# Reading the interface of an antibody Fv designed against an Acinetobacter excinuclease

Target, an Acinetobacter excinuclease (possibly one domain of it): MSIQSIKKIVIALALTTSSMASVHAADTIHQFNFQDAVNRAVADGFLDGSVKFYLAGTKSGGKVIEKGLVTNKKTNGFAKSAESSCDHVLRSALIQLQNTAKARGANAVTNLVSFYKSNETRSTTTYDCAKGTAIAGVALKGDIVKF

Starting Fv, numbered sequentially along each chain, with H: and L: marking its heavy and light residues: VH: QVQLVQSGAEVKKPGSSVKVSCKASGYTFTSYAVHWVRQAPGQGLEWIGYIDLSSGFTEYNQKFKDKATITADESTNTAYMELSSLRSEDTAVYYCARLRVDRDYWGQGTLVTVSS VL: DIQMTQSPSTLSASVGDRVTITCSASSSIASVHWYQQKPGKAPKLLIYTTSNLASGVPARFSGSGSGTEFTLTISSLQPDDFATYYCHQRNTEQYTFGQGTKVEVK

Structure prediction before any mutation:
């Protein structure tokens, strides 16, 4: 052990609290189950179930009506858990995707990937959610499809 | 059986506040949202807002964000809506509801009358 | 906000008439719900997601539409159908109702 080894916790902060805060101001990326979040939103009536949502690699086919549609949503999650904040903001994104798909005469959104800061992240089970001190955000990109 | 039972009618003076309760039974209270909707005499329906007990978030109609405060007490399975700075145009029947895709559950309504 | 405007505001009709109520949204939306309300009662869900009948709703009721224009139709009006009807949208986080259409005896 050495105070020097541990000082990166405190000493880098003693003279550079704003520097340490700037480094720690970056959002934490969380992965939560996508289908569980969709199912909750349907069960509570925020989604009507007429539009199916598929992460990339889990559903193929259909007529692509609009490719690469991006949605970005944020919410104020101050004093709330990452899980609760992220569930709420994903629900906002899913509502927007449902509305767009139905307006286009479609019944699915496929090839969904996380699209945080325009970086694609693929998962067959989870979505990415960025949570800082107060703000939670979800960005998705997917295709509007009719089966 | 899902039931939403609201508190009784209230008569209030302008400038005061009122807190309407909505006691839920027959379902898992903490898994769903409770919505509030009002209807002034002879007028249409207005959505006020909700509390989503599964996440703890509230949303308000922008018209009511400075008028209504929606809360809940999970220990008593009761949702509340408080109206502040009451004015005569706040006279209405106030409903609580659990809104689903294919089925709704509504309370019986609570008449709030604001008069001097 | 999505404004929902119903037409007509009041409709006089006789038993057996075909009744049509329209609902216009201020911008394109995915779907509407239709409610029936009688005096002194809470609203009753009639049609969900534009065209689906809620449980126990008679087949004379139907809904249709897309984009900004939606329609509730009663194919043959019955005495129980004299009521006020509301369209409603939940496509955004700002839920809105139409102003209502009162269907009354001619």
């Amino acid at each position: 052990m050495s105070i020097q080894s541990i000082k990166k916790i405190v000493i880098a902060l003693a003279l550079t609290t704003s520097s340490m805060a700037s480094v720690h101001a970056a959002d934490t990326i969380h992965q939560f189950n996508f289908q569980d979040a969709v199912n909750r939103a349907v069960a509570d009536g925020f989604l009507d179930g007429s539009v199916k949502f598929y992460l990339a690699g889990t559903k193929s086919g259909g007529k692509v009506i609009e490719k690469g549609l991006v949605t970005n949503k944020k919410t104020n999650g101050f004093a709330k858990s990452a899980e609760s904040s992220c569930d709420h903001v994903l629900r906002s994104a899913l509502i927007q995707l449902q509305n767009t798909a139905k307006a286009r005469g479609a019944n699915a959104v496929t090839n969904l990937v996380s699209f945080y800061k325009s970086n694609e992240t693929r998962s067959t089970t989870t979505y990415d959610c960025a949570k800082g001190t107060a703000i939670a955000g979800v960005a998705l990109k997917g295709d509007i499809v009719k089966f | 059986q899902v039931q939403l039972v609201q508190s009784g009618a209230e008569v209030k003076k302008p400038g005061s506040s009122v807190k309407v309760s909505c006691k839920a039974s027959g379902y898992t209270f903490t898994s769903y949202a409770v919505h509030w909707v009002r209807q002034a005499p002879g007028q249409g329906l207005e959505w006020i807002g909700y509390i989503d007990l599964s996440s703890g978030f509230t949303e308000y109609n922008q018209k009511f964000k400075d008028k209504a405060t929606i809360t809940a007490d999970e220990s008593t399975n009761t949702a509340y809506m408080e109206l502040s700075s009451l004015r005569s145009e706040d006279t209405a029947v106030y409903y609580c509801a659990r809104l689903r895709v294919d089925r709704d559950y509504w309370g019986q309504g609570t008449l709030v009358t604001v008069s001097s | 906000d999505i404004q929902m405007t119903q037409s007509p505001s009041t409709l006089s009709a006789s038993v057996g008439d075909r009744v049509t109520i329209t609902c216009s949204a201020s911008s394109s939306i995915a779907s509407v719900h239709w409610y029936q309300q009688k005096p002194g009662k809470a609203p009753k869900l009639l049609i969900y997601t534009t065209s689906n009948l809620a449980s126990g709703v008679p087949a004379r009721f139907s809904g249709s539409g897309s984009g900004t224009e939606f329609t509730l139709t009663i194919s043959s009006l019955q005495p129980d159908d004299f009521a006020t009807y509301y369209c409603h949208q939940r496509n955004t986080e700002q839920y809105t109702f139409g102003q209502g259409t009162k269907v009354e005896v001619k």

All structures and effects here are computed by modelling and comparing complexes, and none is measured.

## Trial 1: H:A33L, H:S55D and L:S31Y

Together, these replacements are expected to hurt badly. In the parent sequence, H:Ala33 in CDR-H1 lies against the target's Phe46 and hydrogen-bonds to Asp44 through its backbone. H:Ser55 in CDR-H2 rests on Ser84, and L:Ser31 in CDR-L1 hydrogen-bonds to Lys102. All three side chains grow, but the variant cannot be placed reliably, so no culprit stands out.

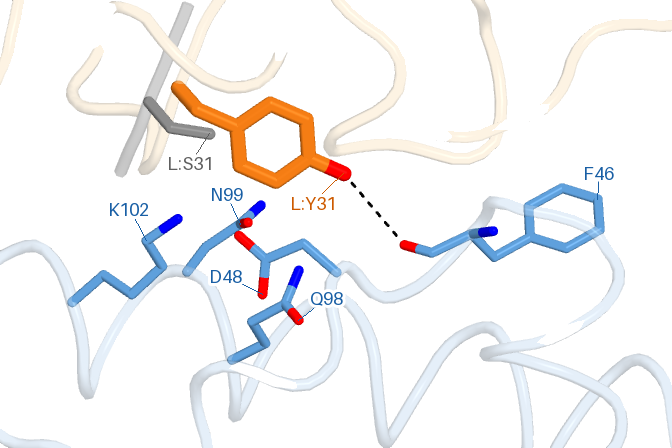
L:S31Y near target Phe46, Asp48 and Lys102, with the old side chain gray, the new one orange and target residues blue. Throughout, dashed lines are the polar contacts of just the one model drawn; the discussion ignores those that don't recur across predictions.

## Trial 2: H:V101R and L:S31Y

This pair is expected to hurt considerably. H:Val101 in CDR-H3 sits against the target loop at Gly45 and Asp48. Arginine looks like a natural partner for Asp48, yet with tyrosine also displacing L:Ser31, the model finds no convincing way to dock the Fv.

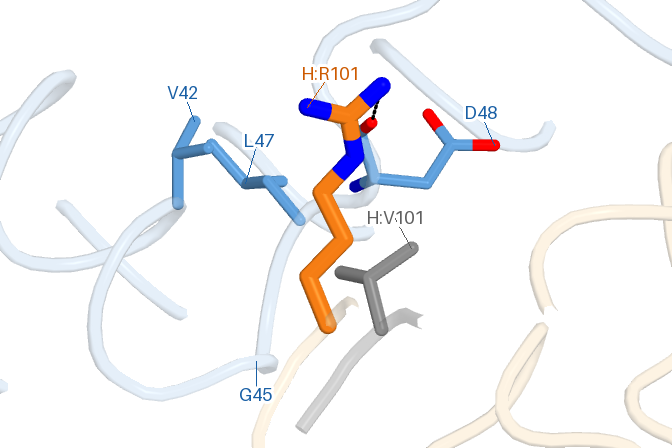
H:V101R beside target Val42, Gly45, Leu47 and Asp48.

## Trial 3: H:S54R and L:S31Y

These replacements are expected to make little difference, and the parent sequence stays. H:Ser54 in CDR-H2 has no stable partner, whereas arginine forms a salt bridge with Asp87 and leans on Arg40, at the price of nearby positive charge from Arg40 and Arg91. L:Tyr31 trades the hydrogen bond to Lys102 for packing. Gains and losses may cancel.

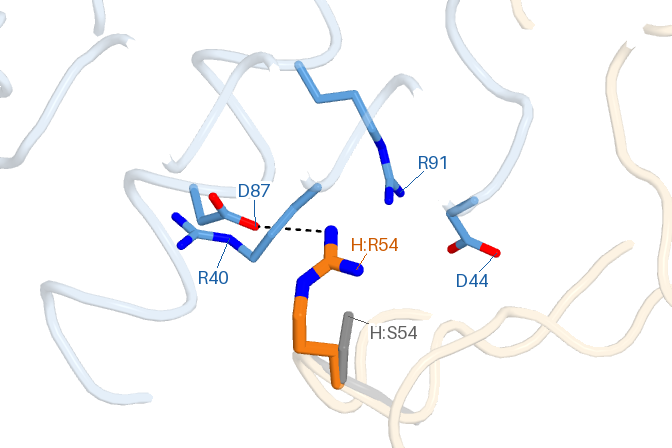
H:S54R among target Arg40, Asp44, Asp87 and Arg91.

## Trial 4: H:S55D and H:V101R

The model expects this combination to hurt a great deal. Two small neutral residues, one touching Ser84 and the other Gly45 and Asp48, become charged. No trustworthy complex emerges, so there are no new contacts to explain the loss.

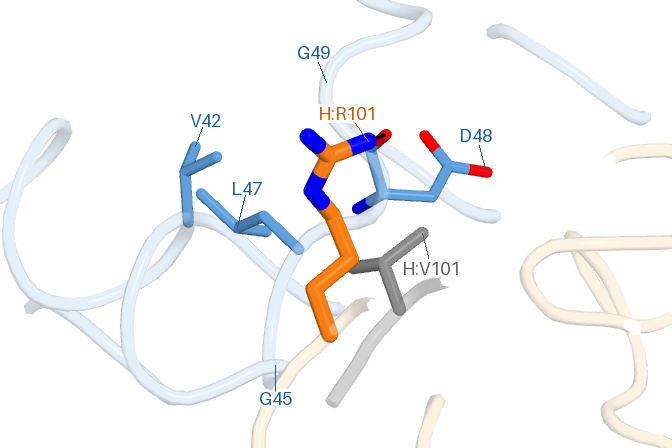
H:V101R with target Val42, Gly45, Leu47, Asp48 and Gly49.

## Trial 5: H:S55D

Alone, this replacement is expected to hurt. Serine fits against Ser84, while aspartate leaves the binding mode uncertain. It adds a negative charge close to H:Asp52, which may be unfavorable in this parent sequence, though the contacts cannot confirm that.

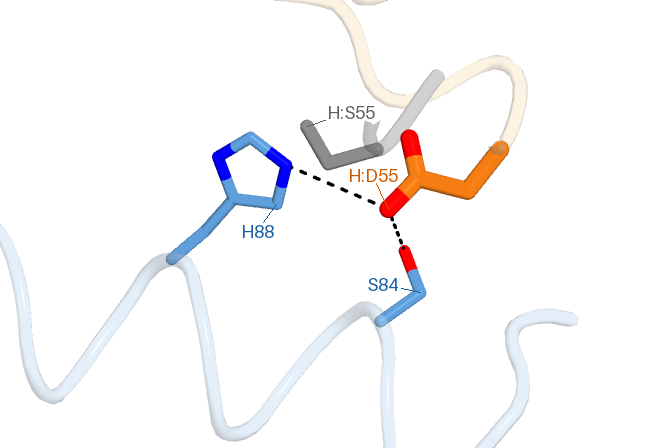
H:S55D next to target Ser84 and His88.

## Trial 6: H:F57S and H:V101S

A pair of serines here is expected to hurt severely. H:Phe57 in CDR-H2 covers a broad patch formed by Thr75, Lys80, Ser85 and His88, and H:Val101 meets Gly45 and Asp48. Serine offers far less nonpolar surface, a plausible reason why the variant has no dependable placement.

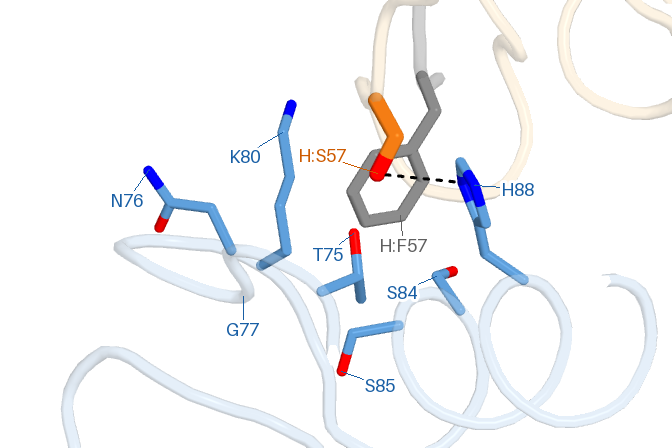
H:F57S and the target patch including Thr75, Lys80, Ser85 and His88.

## Trial 7: H:Y50S, L:A30S and L:Y95H

This set is expected to hurt heavily. H:Tyr50 in CDR-H2 presses against Phe46 and hydrogen-bonds to Arg91, while L:Tyr95 in CDR-L3 grazes Phe46. L:Ala30 in CDR-L1 touches Lys102, and its backbone bonds to Asn99. The modelled complex becomes unreliable, perhaps because Phe46 loses aromatic cover, though the replacements cannot be separated.

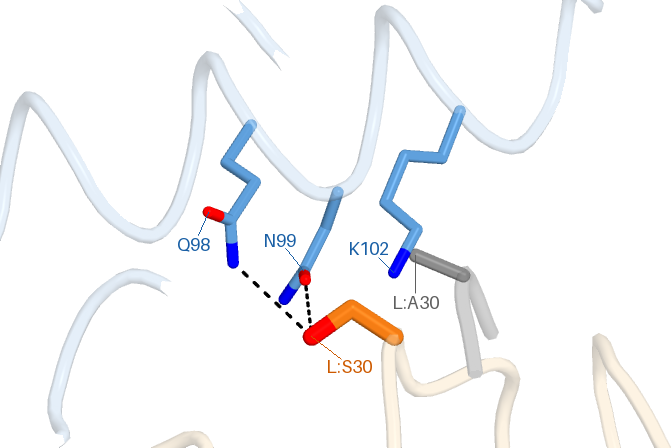
L:A30S near target Gln98, Asn99 and Lys102.

## Trial 8: H:S54R and L:T92S

These replacements are expected to help, and both enter the parent sequence. Neither original residue holds a lasting contact. H:Arg54 now forms salt bridges with both Asp44 and Asp87, which may outweigh its closeness to Arg40 and Arg91. L:Ser92 in CDR-L3 just brushes Asn99. The arginine offers the more visible explanation, but it is never tested alone.

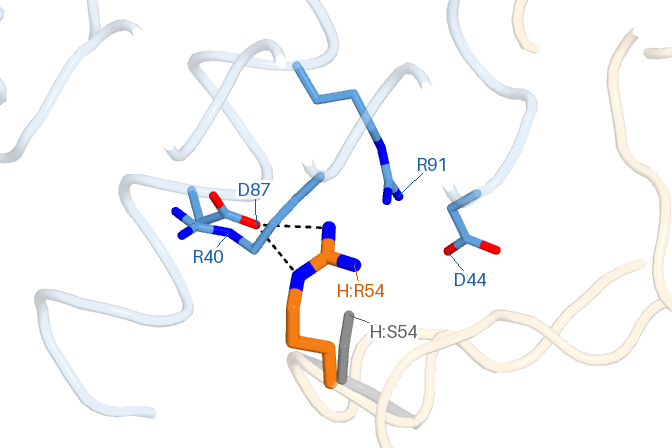
H:S54R with target Arg40, Asp44, Asp87 and Arg91.

## Trial 9: H:S31R and H:F57E

Introducing these charges is expected to hurt sharply. H:Ser31 in CDR-H1 only skims Asp44, whereas H:Phe57 spreads across Thr75, Asn76, Gly77, Lys80, Ser85 and His88. Arginine near Asp44 and glutamate near Lys80 sound complementary, but no credible complex results. Possibly a charge cannot stand in for the ring's broad packing.

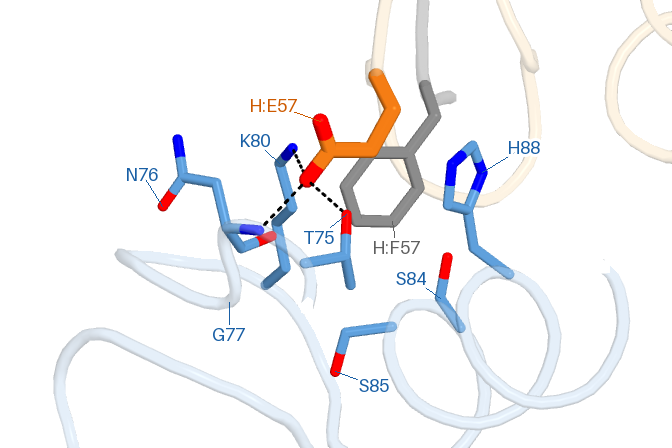
H:F57E facing target residues including Thr75, Asn76, Lys80 and His88.

## Trial 10: H:R54K, L:S92T and L:Y95L

The three are expected to hurt greatly. Lysine keeps the charge of H:Arg54 but lacks the guanidinium group that spans Asp44 and Asp87. L:Ser92 reverts to threonine beside Asn99, and L:Tyr95 loses its ring near Phe46. With the docking uncertain, any of these could be responsible.

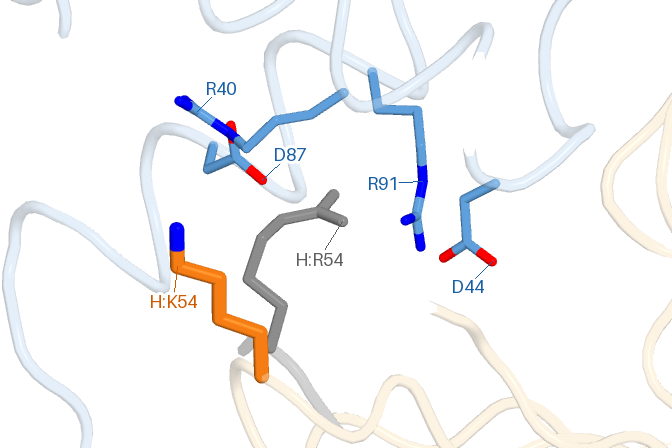
H:R54K, with the variant laid onto the earlier pose, near target Arg40, Asp44, Asp87 and Arg91.

## Trial 11: H:A33L

This single replacement is expected to help, and it joins the parent sequence. Leucine gives up alanine's backbone hydrogen bond to Asp44 and lies against both Asp44 and Phe46. CDR-H3 also gains contacts: H:Arg100 touches Ala43 and forms a salt bridge with Asp44, and H:Val101 makes a backbone-to-backbone hydrogen bond with Ala43.

Meanwhile, H:Tyr32 stops packing against Asp44, and H:Asp52 no longer sits close to that like charge. The larger nonpolar side chain probably seats the neighboring loops better. Its presence in trial 1 shows how a combination can hide a useful replacement.

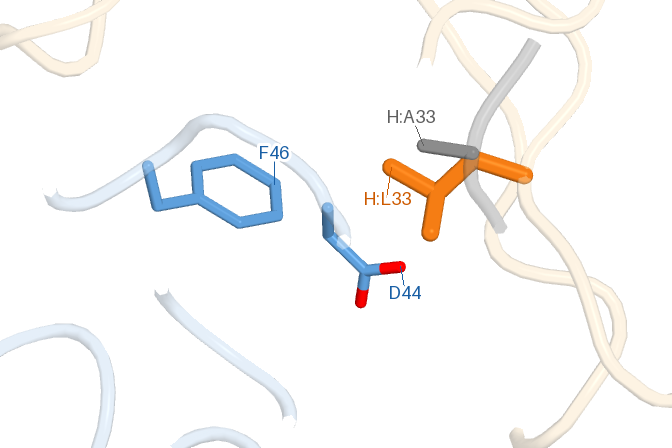
H:A33L beside target Asp44 and Phe46.

## Trial 12: H:S55D, L:S31Y and L:E93L

This trio is expected to hurt. H:Asp55 hydrogen-bonds to Ser84, which serine hardly reached. L:Tyr31 swaps serine's current hydrogen bond to Asp48 for one to the Phe46 backbone. In CDR-L3, L:Leu93 meets Phe46 and Ile95, where glutamate only brushed Ser92.

These look attractive locally, but the Fv shifts. H:Arg100 loses Ala43 and its salt bridge with Asp44, and H:Asp52 approaches the like-charged Asp87, which may cost more than the new contacts return.

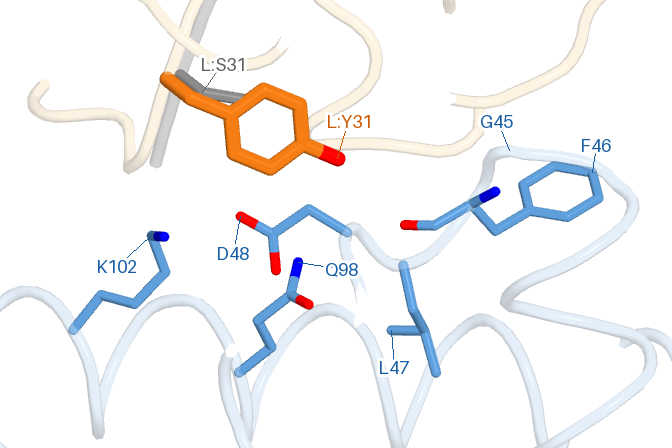
L:S31Y, with the old binder laid onto the new pose, near target Phe46, Asp48, Gln98 and Lys102.

## Trial 13: H:Y50F, H:G56K and L:S31T

The combination is expected to hurt. H:Phe50 keeps tyrosine's contact with Phe46, and H:Lys56 in CDR-H2, like glycine, scarcely reaches Lys80. L:Thr31 still touches Asp48 but lacks serine's hydrogen bond. That missing bond is the visible difference, although losing glycine's flexibility or tyrosine's hydroxyl could also matter.

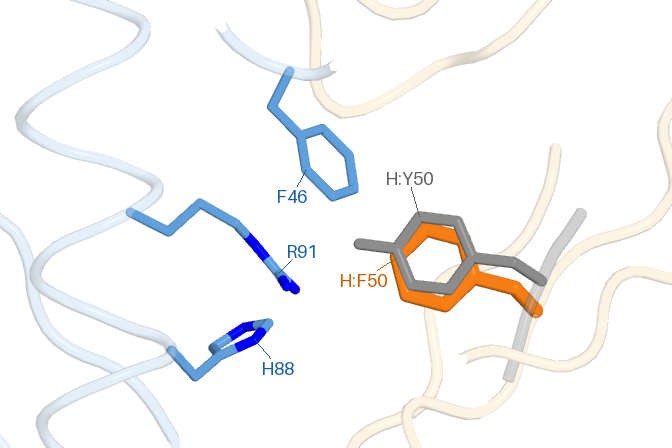
H:Y50F with target Phe46, His88 and Arg91.

## Trial 14: H:D52G, H:S55K and H:F57L

Rewriting CDR-H2 this way is expected to hurt profoundly. Glycine removes the salt bridge from H:Asp52 to Arg91, lysine puts a positive charge near Lys80, and leucine replaces the flat ring covering Lys80 and His88. Each is a plausible liability, but the model settles on no clear arrangement that could distinguish them.

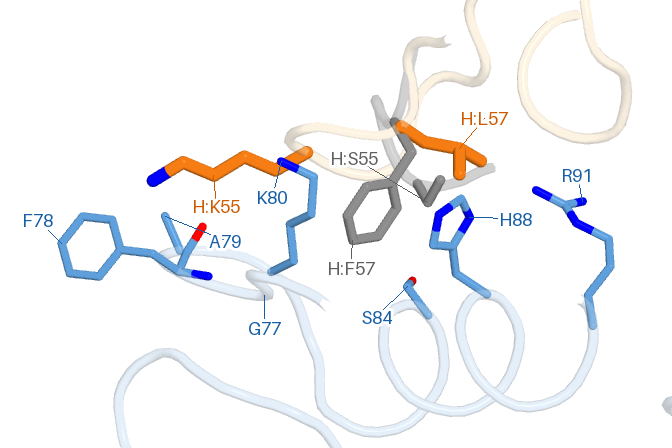
H:F57L and H:S55K, with the variant laid onto the earlier pose, near target Lys80, Ser84, His88 and Arg91.

## Trial 15: H:S55D, H:V101R and L:Y95W

These replacements are expected to help, and all three pass into the parent sequence. H:Asp55 turns a glancing contact with Ser84 into packing and a hydrogen bond. H:Arg101 keeps the Val42 contact and the backbone bond to Ala43 while extending to Asp48, without a salt bridge. L:Trp95 presents a larger ring to Phe46.

Elsewhere, L:Asn91 gains a hydrogen bond to the Phe46 backbone, and L:Glu93 takes over from H:Asp52 as the salt-bridge partner of Arg91, although H:Asp52 again nears Asp44. The same heavy-chain pair fares badly in trial 4, so its effect apparently depends on the tryptophan, the replacements kept since then, or both.

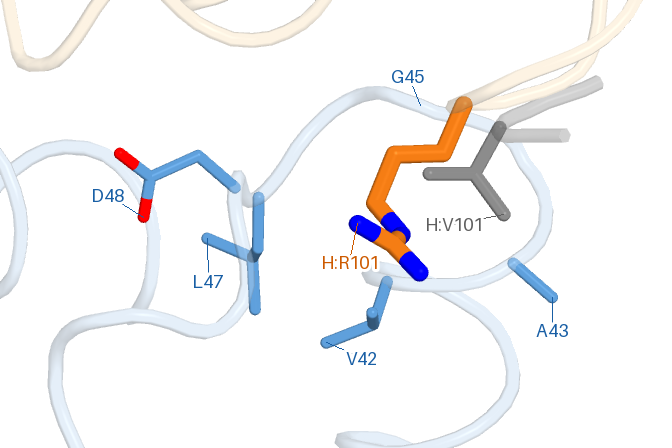
H:V101R alongside target Val42, Ala43, Gly45, Leu47 and Asp48.

## Trial 16: H:R54N, H:R101M and L:A30N

This variant is expected to hurt substantially. H:Asn54 loses arginine's salt bridge with Asp44 and finds no regular partner. H:Met101 still touches Val42 and Asp48, but the backbone bond to Ala43 disappears, as does the bond from L:Asn91 to Phe46. L:Asn30 keeps Lys102 and trades alanine's Gln98 contact for a hydrogen bond to Asn99, evidently too little to compensate.

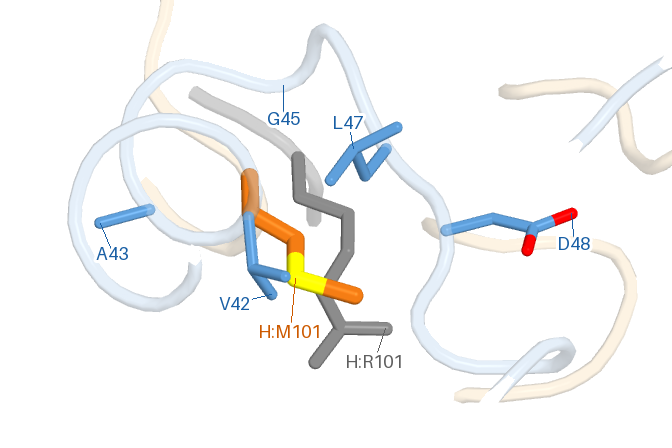
H:R101M near target Val42, Ala43, Gly45, Leu47 and Asp48.

## Trial 17: L:S92G

Removing this side chain is expected to hurt. Serine and glycine alike make only faint contact with Phe46 and Ile95, but their neighbors change: L:Asn91 loses its bond to the Phe46 backbone, and L:Glu93 its salt bridge with Arg91. H:Phe57 also leaves Lys80. Glycine may loosen CDR-L3, a cost that a regained hydrogen bond from L:Ser31 to Asp48 does not offset.

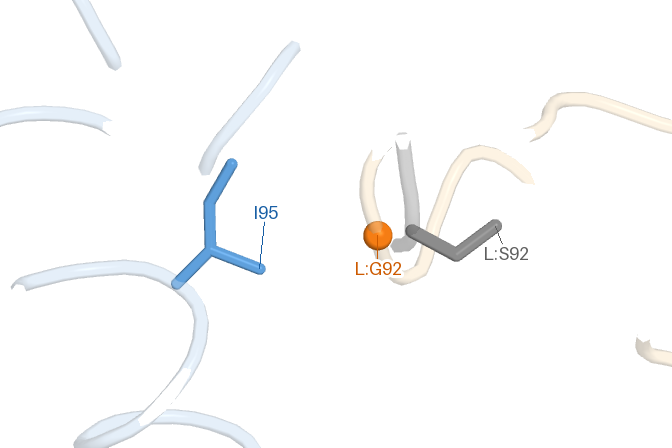
L:S92G, with the old binder laid onto the new pose, near target Ile95.

## What the predictions favor against this target

The best design comes from trial 15 and carries H:A33L, H:S54R, H:S55D, H:V101R, L:T92S and L:Y95W. Its interface is confidently modelled and is predicted to be far better than the starting one.

Final sequence: VH: QVQLVQSGAEVKKPGSSVKVSCKASGYTFTSYLVHWVRQAPGQGLEWIGYIDLRDGFTEYNQKFKDKATITADESTNTAYMELSSLRSEDTAVYYCARLRRDRDYWGQGTLVTVSS VL: DIQMTQSPSTLSASVGDRVTITCSASSSIASVHWYQQKPGKAPKLLIYTTSNLASGVPARFSGSGSGTEFTLTISSLQPDDFATYYCHQRNSEQWTFGQGTKVEVK

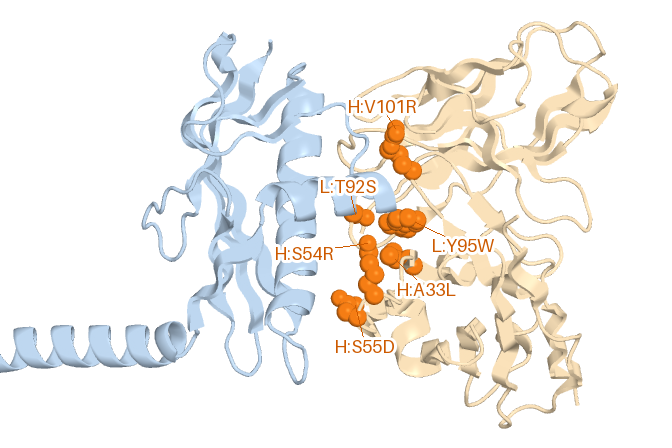
The final complex, with the target pale blue, the binder pale orange and side chains that differ from the start as orange spheres.

The predictions favor surrounding the target's Phe46 with nonpolar and aromatic side chains, here H:Leu33, H:Tyr50 and L:Trp95, and covering Lys80 and His88 with the ring of H:Phe57. They also favor matched charges: H:Arg54 and H:Arg100 for Asp44, and L:Glu93 for Arg91. Hydrogen bonds complete the fit, from H:Tyr50 to Arg91, L:Asn91 to the Phe46 backbone, and the H:Arg101 backbone to Ala43.

Small residues suit L:Ala30, L:Ser31 and L:Ser92, but glycine at the last is best avoided. H:Asp55 and H:Arg101 are favored only in the final combination. Every variant that removes H:Phe57, H:Tyr50 or H:Arg54 is expected to hurt, though always alongside other replacements. Above all, the predictions discourage adding a local contact at the expense of the network around Ala43, Asp44 and Phe46.